The starting design is a helical minibinder of 93 residues, set against an N-acetyltransferase from Eubacteriaceae. All structures and binding outcomes described here come from computation, and none has been tested by experiment.

Target sequence: MADIQFRPEEMRAVALDGEKVIGECKVSASGRLWLLTHTEVDPAYSGQGIAGKLVDCVVEAARARGLKIHPLCDYAQKRFAVTKAYADVAK

Starting binder sequence: SAEERFIRTNLRAFRRRLRRLNPAIARRMARFLRRNPEIAREQRRLLEILVRYARENRGEGGEEVSDAWMDIAIDIVVDSFLDNEEEVRLARQ

Backbone model:
Amino acid sequence: MADIQFRPEEMRAVALDGEKVIGECKVSASGRLWLLTHTEVDPAYSGQGIAGKLVDCVVEAARARGLKIHPLCDYAQKRFAVTKAYADVAK
Amino acid sequence: SAEERFIRTNLRAFRRRLRRLNPAIARRMARFLRRNPEIAREQRRLLEILVRYARENRGEGGEEVSDAWMDIAIDIVVDSFLDNEEEVRLARQ
Repeated sequence: MADIQFRPEEMRAVALDGEKVIGECKVSASGRLWLLTHTEVDPAYSGQGIAGKLVDCVVEAARARGLKIHPLCDYAQKRFAVTKAYADVAK
Repeated sequence: SAEERFIRTNLRAFRRRLRRLNPAIARRMARFLRRNPEIAREQRRLLEILVRYARENRGEGGEEVSDAWMDIAIDIVVDSFLDNEEEVRLARQ
């Protein structure tokens, strides 16, 4: 299915269908704080939980680096509001 | 450049509005940032991200972002400042 990976050089998680990028979750860094600015999934791939997996991927990347995340985009704000597992990186 | 002018304008608006809302925090932050120039650069970067986000995603096309967005930005920046202040304090123990 979709392969999810964090690309530190691009400061985003991407969802891949083969070589095709079908979704992304982008951050901007200020010191040890990541601001989560954009979450998007190609509408043709909607309803498969890909947006949630993209945010999960960014969360794991921040967790591994000892960083905090502040969600700015609408999807990420809703995701963080209901996801207790993100509490350790939520700012 | 137009980008640099946008950032400087909103830095001034940020400082002006923070001084009006909470002058004690404004003075404390200014003093802390003078003593901690790396953190000052990080805080400037944080404000840049916030005002660019508003311009790109919230219809904030003017020279200054709205007061409503500036209040959101102030909350985020002040929270970051308080964390940085505590981290520096603990590092000196």

The binder's third helix lies across the target's strands and neighboring loops. At one end, binder Glu42, Arg45 and Leu46 gather around target Ser30 and Gly31. In the middle, binder Leu46, Ile49 and Leu50 cover a patch formed by target Ser28, Leu35 and Leu72. Farther along, binder Tyr53 rests on target Thr37 and Leu72, and binder Arg58 forms a salt bridge with target Asp74. From the fourth helix, binder Ile76 meets target His70, while binder Asp79 and Asp83 pair with target Lys91.

Each step mutates the best design so far, called the incumbent, and is judged against it. Mutations always refer to the binder.

## Step 1: L46F

Binder Leu46, in the third helix, lies against target Ser30 and Leu35 and shares a backbone hydrogen bond with Ser30. Replacing it with phenylalanine is predicted to impair binding severely, and the starting design remains the incumbent. The mutant has no reliably modelled placement on the target. Both side chains are hydrophobic, so shape is the likely problem: a broad, rigid ring may not fit where the helix runs close to the strand.

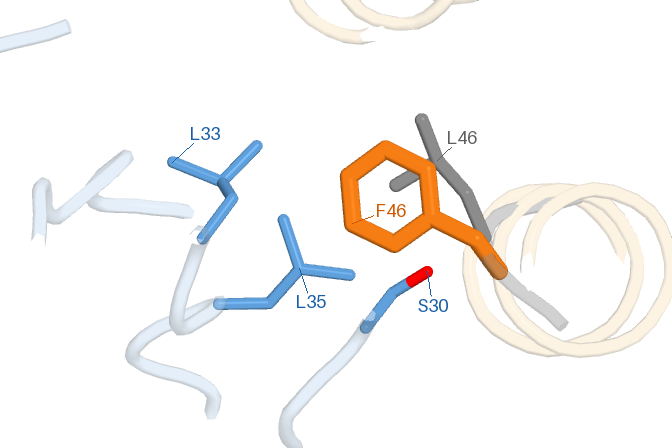
L46F is shown near target Ser30, Leu33 and Leu35, with the old side chain in gray, the new one in orange and target residues in blue. The close-ups each come from a single predicted structure, whose polar contacts are dashed; only those that persist from model to model count as bonds in the text.

## Step 2: Y53I

Binder Tyr53, two turns along the same helix, contacts target Thr37 and Leu72 and hydrogen-bonds to the Leu72 backbone. Isoleucine here brings a large predicted loss and is discarded. The complex can no longer be modelled with confidence. The short, branched side chain lacks both the ring and the hydroxyl of tyrosine, and this step cannot tell which matters more.

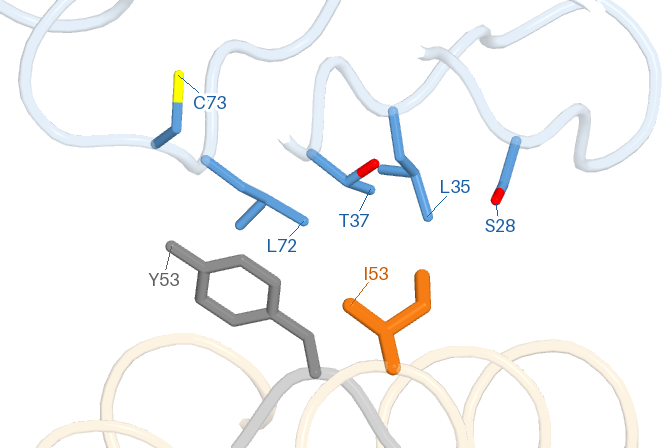
Y53I is shown with target Ser28, Leu35, Thr37, Leu72 and Cys73.

## Step 3: Y53F/N57K

Y53F removes only the hydroxyl from the binder ring that sits on target Thr37 and Leu72. One turn away, N57K replaces an asparagine that has no lasting contact with the target. The pair scores far above the starting design and becomes the incumbent.

Binder Phe53 gives up the hydrogen bond but keeps the packing and extends it to target Cys73. Binder Lys57 reaches target His38, lying against it and forming a hydrogen bond, while the salt bridge from binder Arg58 to target Asp74 disappears. The long lysine plausibly extends the interface to a residue that asparagine could not reach, although this step alone cannot divide the credit.

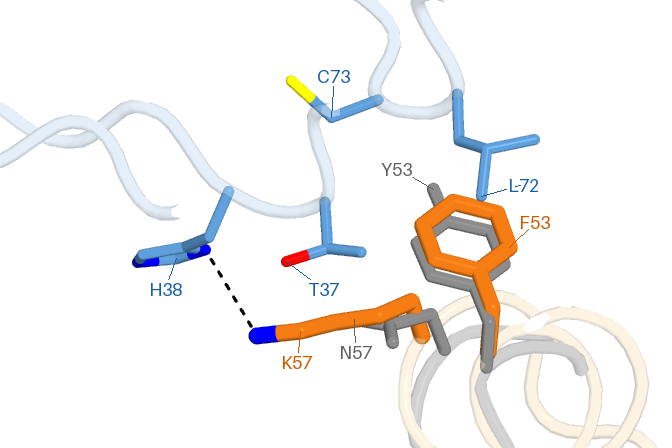
Y53F/N57K is shown with target Thr37, His38, Leu72 and Cys73.

## Step 4: N22H

Binder Asn22 lies in a loop and makes no steady contact with the target. With histidine in its place, predicted affinity is higher, and N22H joins the incumbent. The histidine does not engage the target either, so the contacts leave this gain unexplained.

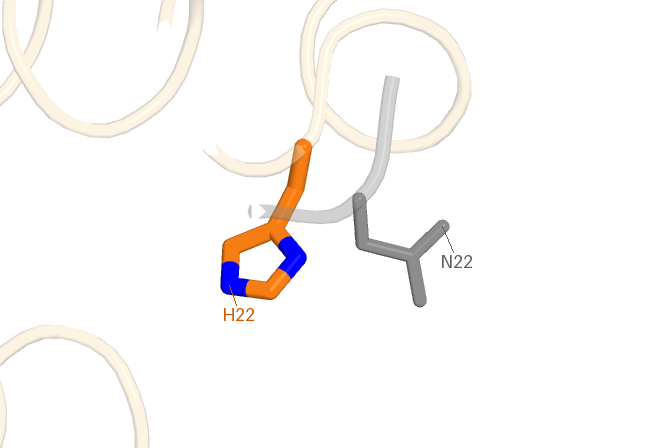
N22H is shown, with no target residue near enough to draw.

## Step 5: F53L

Binder Phe53 now covers target Thr37, Leu72 and Cys73. Exchanging it for leucine is computed to be strongly unfavorable, so phenylalanine stays. No dependable bound arrangement emerges. Leucine lacks the branch next to the backbone that isoleucine has, yet it fares poorly too, which suggests that the site needs the breadth of a ring.

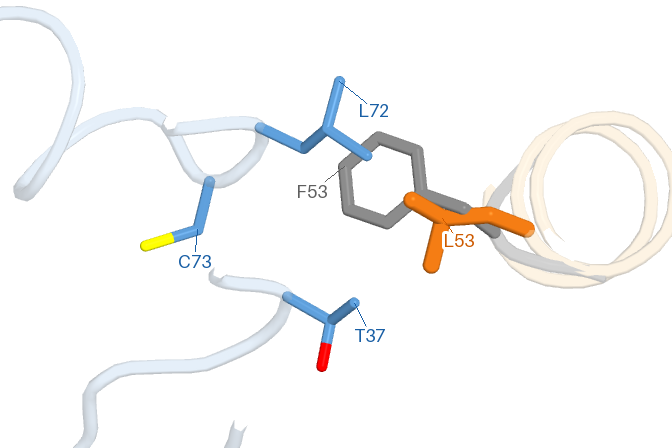
F53L is shown with target Thr37, Leu72 and Cys73.

## Step 6: F53Y

This mutation returns the hydroxyl to binder Phe53, on target Thr37, Leu72 and Cys73. Predicted binding is essentially unchanged, and the incumbent stands. Tyr53 retains that packing and recovers the hydrogen bond to the Leu72 backbone, while binder Arg45 loses contact with target Ser30. The hydroxyl seems to offer no net benefit, perhaps because its bond only repays the cost of leaving water. Since the two rings score alike, N57K is the likelier source of the gain in step 3.

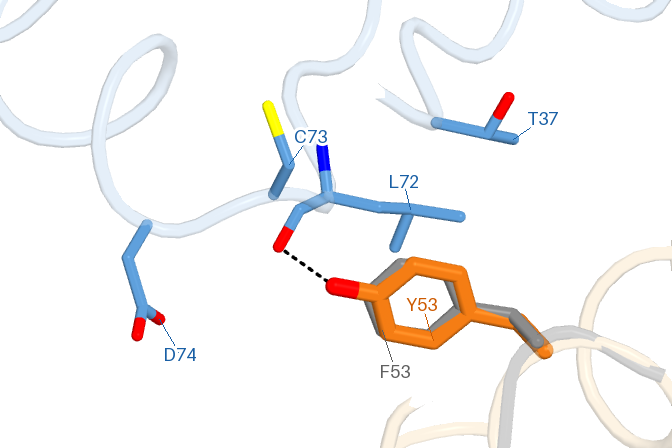
F53Y is shown with target Thr37, Leu72, Cys73 and Asp74.

## Step 7: F53M

Methionine offers a long, flexible substitute for the binder ring on target Thr37, Leu72 and Cys73. The variant scores far below the incumbent and is dropped. Its position on the target is uncertain. Length and hydrophobicity appear insufficient, probably because a narrow chain cannot supply the flat, rigid face of a ring.

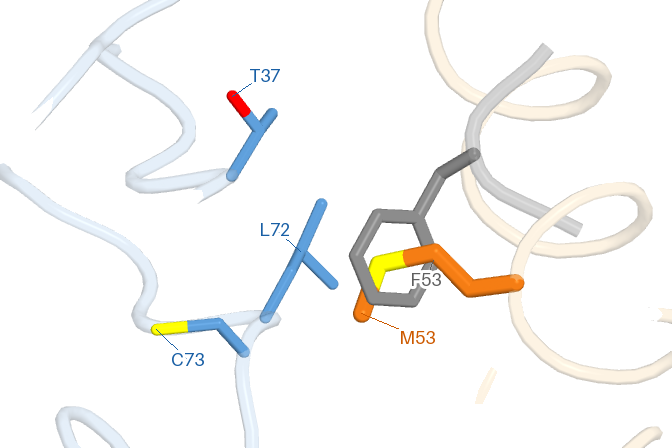
F53M is shown with target Thr37, Leu72 and Cys73.

## Step 8: D83I

Binder Asp83, in the fourth helix, forms a salt bridge with target Lys91. Isoleucine at this position is predicted to impair binding greatly and is not kept. The prediction fails to settle on a trustworthy complex. A nonpolar side chain cannot balance the lysine's positive charge, so the missing ion pair is the likely cause.

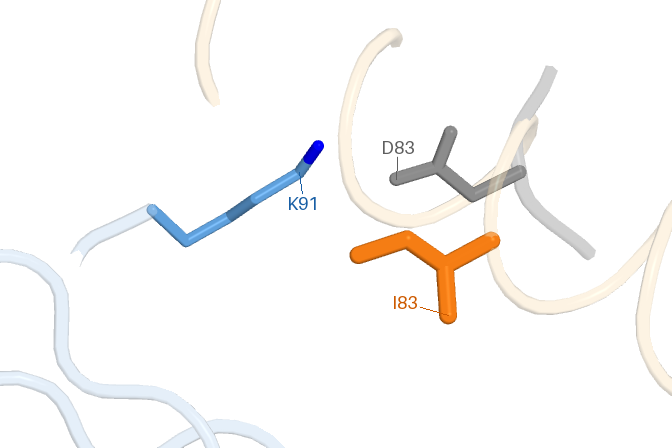
D83I is shown with target Lys91.

## Step 9: I72K

Binder Ile72, also in the fourth helix and distinct from the target's Leu72, has no persistent contact with the target. Changing it to lysine gives a large predicted gain, and the mutation is carried forward.

Lys72 makes no steady contact either. However, the salt bridge between binder Asp79 and target Lys91, seen at the start but absent just before this step, returns. The lysine may help the fourth helix settle in a way that favors this pairing, but the contacts do not show how.

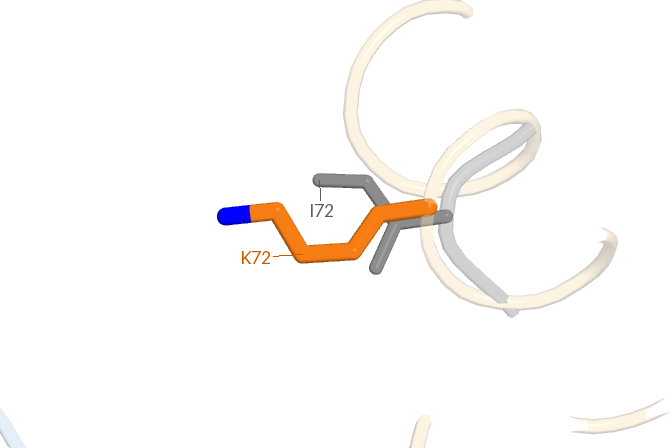
I72K is shown, with no target residue close enough to appear.

## Step 10: E42M/L46F

Binder Glu42 rests on target Gly31 and shares a backbone hydrogen bond with Ser30, while binder Leu46 touches target Ser30 and Leu35. With methionine and phenylalanine in their places, predicted affinity is much lower, and neither is retained. No credible docking is found. L46F gave a similar loss alone and could account for this one, leaving the effect of E42M unknown.

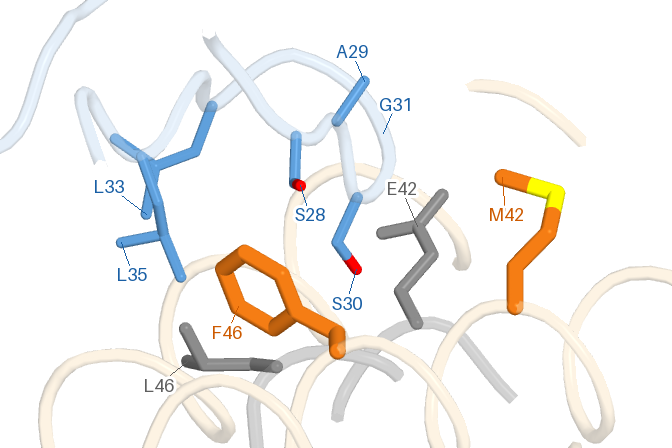
E42M/L46F is shown with target Ser28, Ala29, Ser30, Gly31, Leu33 and Leu35.

## Step 11: R45Y/D83Y

Tyrosine replaces both binder Arg45, which leans on target Ser30, and binder Asp83, which lies against target Lys91 and pairs with its charge. The result is a large predicted loss, and the incumbent is unchanged. The model cannot place this binder with any assurance. Removing the charge at position 83 is a plausible cause, as in step 8, but R45Y may also contribute.

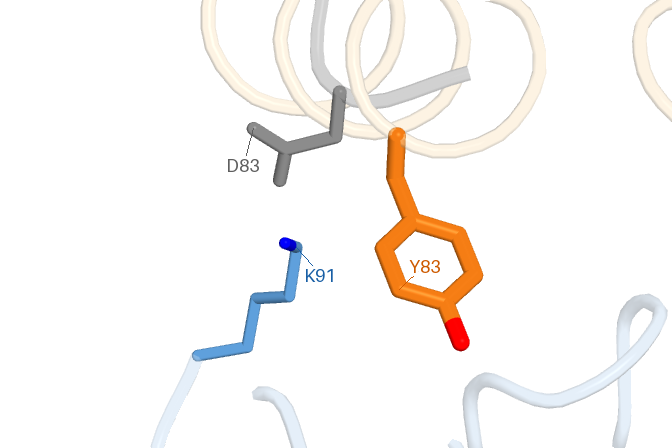
D83Y is shown with target Lys91.

## Step 12: L21R/F53Y

L21R alters a binder residue in the first helix with no stable target contact, and F53Y adds a hydroxyl to the ring on target Thr37, Leu72 and Cys73. The variant scores about level with the incumbent and is not adopted. Arg21 does not engage the target. Tyr53 keeps Thr37 and Leu72 and bonds to the Leu72 backbone, though it no longer touches Cys73. Preserving the ring again appears to be enough.

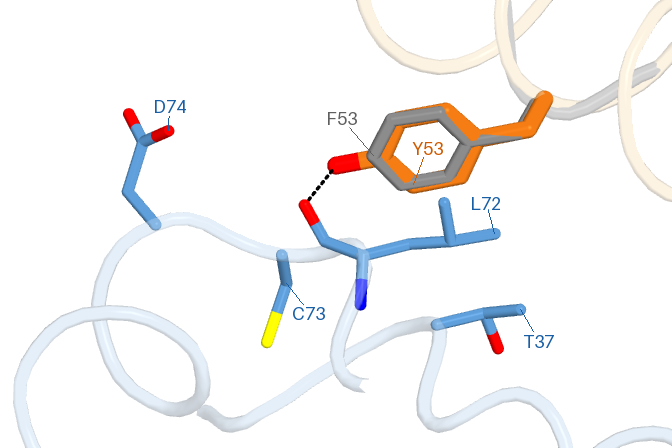
F53Y is shown beside target Thr37, Leu72, Cys73 and Asp74.

## Step 13: E42L/F53V

Leucine replaces binder Glu42 at target Ser30 and Gly31, and valine replaces binder Phe53 at target Thr37, Leu72 and Cys73. Together they are computed to be highly unfavorable and are set aside.

Leu42 preserves the glutamate's contacts, whereas Val53 keeps Thr37 and Leu72 but loses Cys73. Binder Lys57 also leaves target His38, instead bonding to the target's Leu72 backbone and forming a salt bridge with Asp74. Given the other nonaromatic residues tried at position 53, valine is the stronger suspect, though it is not tested alone. New polar contacts evidently do not guarantee a predicted gain.

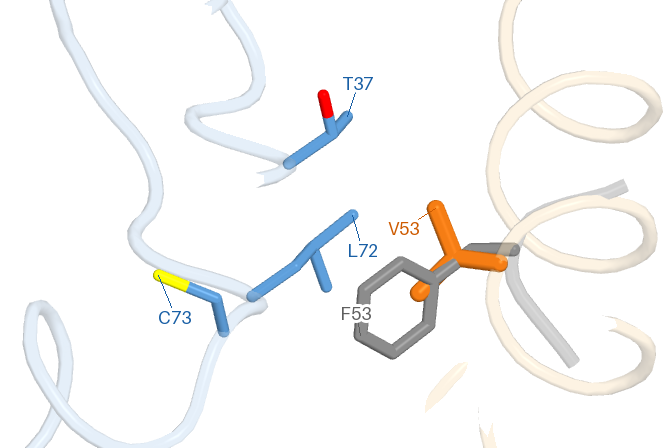
F53V is shown with target Thr37, Leu72 and Cys73.

## Step 14: F53Y

Tyrosine again replaces binder Phe53 on target Thr37, Leu72 and Cys73, now as a single mutation in a design carrying Lys72. The computed effect is neutral, and Phe53 remains. Tyr53 holds the same packing and adds its hydrogen bond to the Leu72 backbone, supporting the view that the ring matters and the hydroxyl is optional.

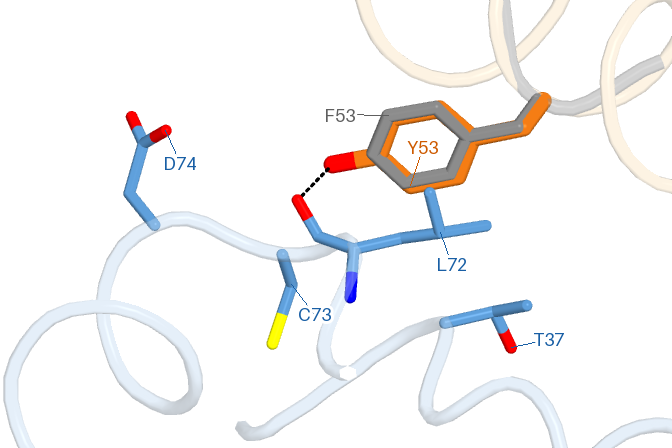
F53Y is shown among target Thr37, Leu72, Cys73 and Asp74.

## Step 15: I7L

Binder Ile7, in the first helix, has no regular contact with the target. Leucine leaves predicted affinity about the same and is not carried forward. It makes no steady contact either, and so conservative an exchange probably disturbs the fold little.

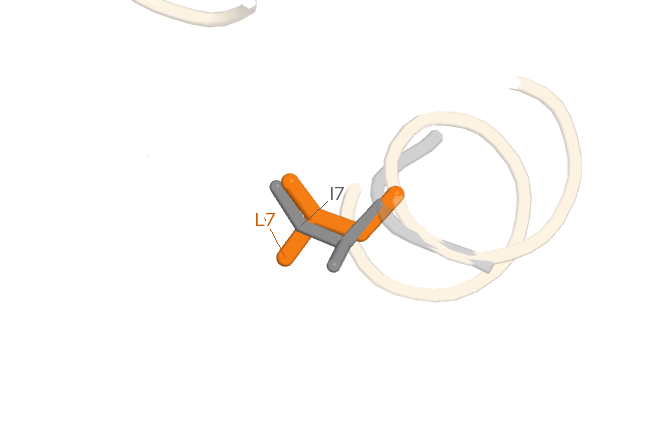
I7L is shown, with no target residue within drawing range.

## Step 16: E42I/L50I

Isoleucine replaces binder Glu42, at target Ser30 and Gly31, and binder Leu50, which now touches target Leu35 and Leu72. There is no appreciable predicted change, so the incumbent holds.

Ile42 keeps the backbone hydrogen bond and Gly31 contact and adds packing against Ser30, and binder Leu46 regains a backbone hydrogen bond with that serine. Ile50 keeps Leu35 but loses Leu72. These changes may offset one another, or each may matter little. The charge at position 42 appears dispensable, at least in this pairing.

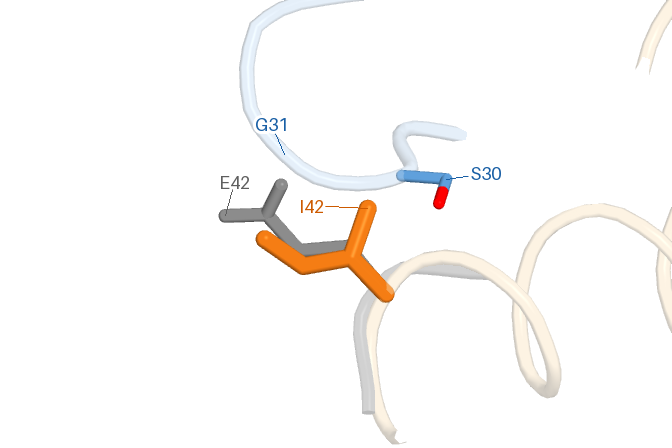
E42I is shown with target Ser30 and Gly31.

## Step 17: A68S

Binder Ala68 sits in the fourth helix without a lasting target contact. The serine variant scores on a par with the incumbent and is left behind. Its small hydroxyl finds no steady partner on the target, consistent with the neutral result.

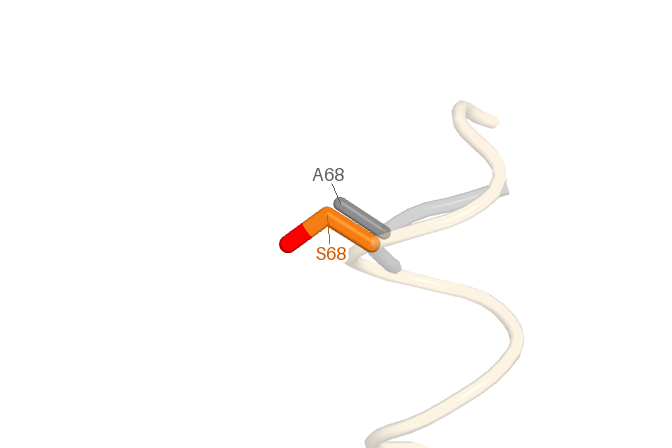
A68S is shown, with no target residue nearby to draw.

## Step 18: D67A

Neighboring binder Asp67 also makes no sustained contact with the target. Alanine is predicted neither to improve nor to impair binding, and aspartate stays. Ala67 is equally uninvolved. Unlike Asp83, this aspartate has no partner on the target, which probably explains why its charge can be spared.

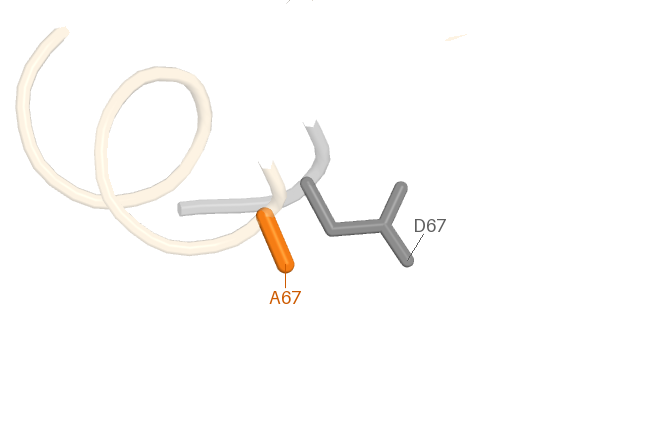
D67A is shown, with no target residue close enough to include.

## Step 19: K57L

Binder Lys57 lies against target His38 and hydrogen-bonds to it. Substituting leucine causes a large predicted loss, so lysine is retained. Leu57 has no steady contact with the target. Like the original asparagine, it is probably too short to engage His38, and it also lacks a side-chain hydrogen-bond donor. This single mutation supports a central role for N57K in step 3.

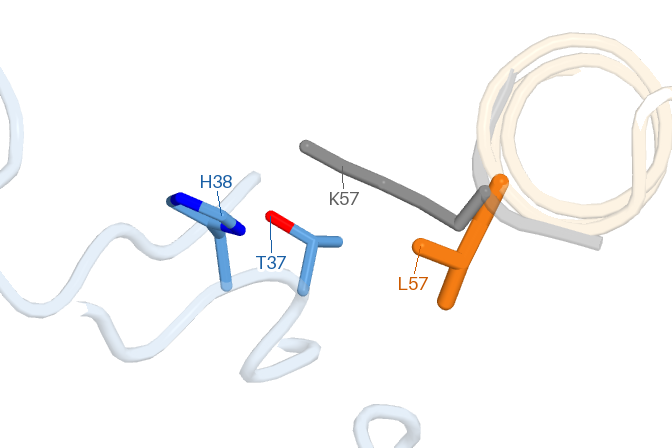
K57L is shown with target Thr37 and His38.

## The final design

The best design is the incumbent established in step 9, carrying N22H/Y53F/N57K/I72K. It scores far above the starting design, and its interface is modelled with confidence.

Final binder sequence: SAEERFIRTNLRAFRRRLRRLHPAIARRMARFLRRNPEIAREQRRLLEILVRFAREKRGEGGEEVSDAWMDKAIDIVVDSFLDNEEEVRLARQ

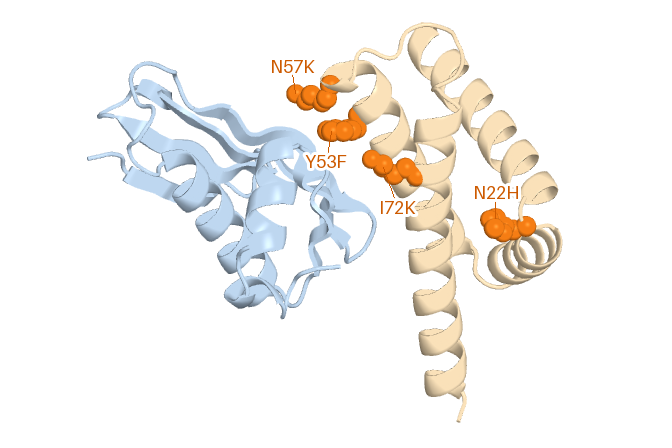
The whole final complex is shown with the target in pale blue, the binder in pale orange and the side chains that differ from the start as orange spheres.

## What the target favors

The predictions favor a binder whose third helix presents an aromatic ring at position 53 to target Thr37, Leu72 and Cys73. Phenylalanine and tyrosine serve about equally, while every design with isoleucine, leucine, methionine or valine there shows a large predicted loss. Beside the ring, binder position 57 favors lysine, whose long chain and polar tip reach target His38.

Around target Ser28, Ser30 and Leu35, the modelled interface rests on the aliphatic side chains of binder Leu46, Ile49 and Leu50, with phenylalanine disfavored at 46. Binder positions 42 and 50 tolerate isoleucine when changed together. On the fourth helix, the predictions favor an acidic residue at 83, joined by Asp79, facing target Lys91. Binder Ile76 covers target His70, although it, Ile49 and Asp79 are never varied. Binder His22 and Lys72 also bring predicted gains without steady target contacts, for reasons that remain uncertain.

The changes to avoid, on these predictions, are removing the ring at 53, placing a bulky ring at 46, and trading the charged residues at 57 or 83 for hydrophobic ones.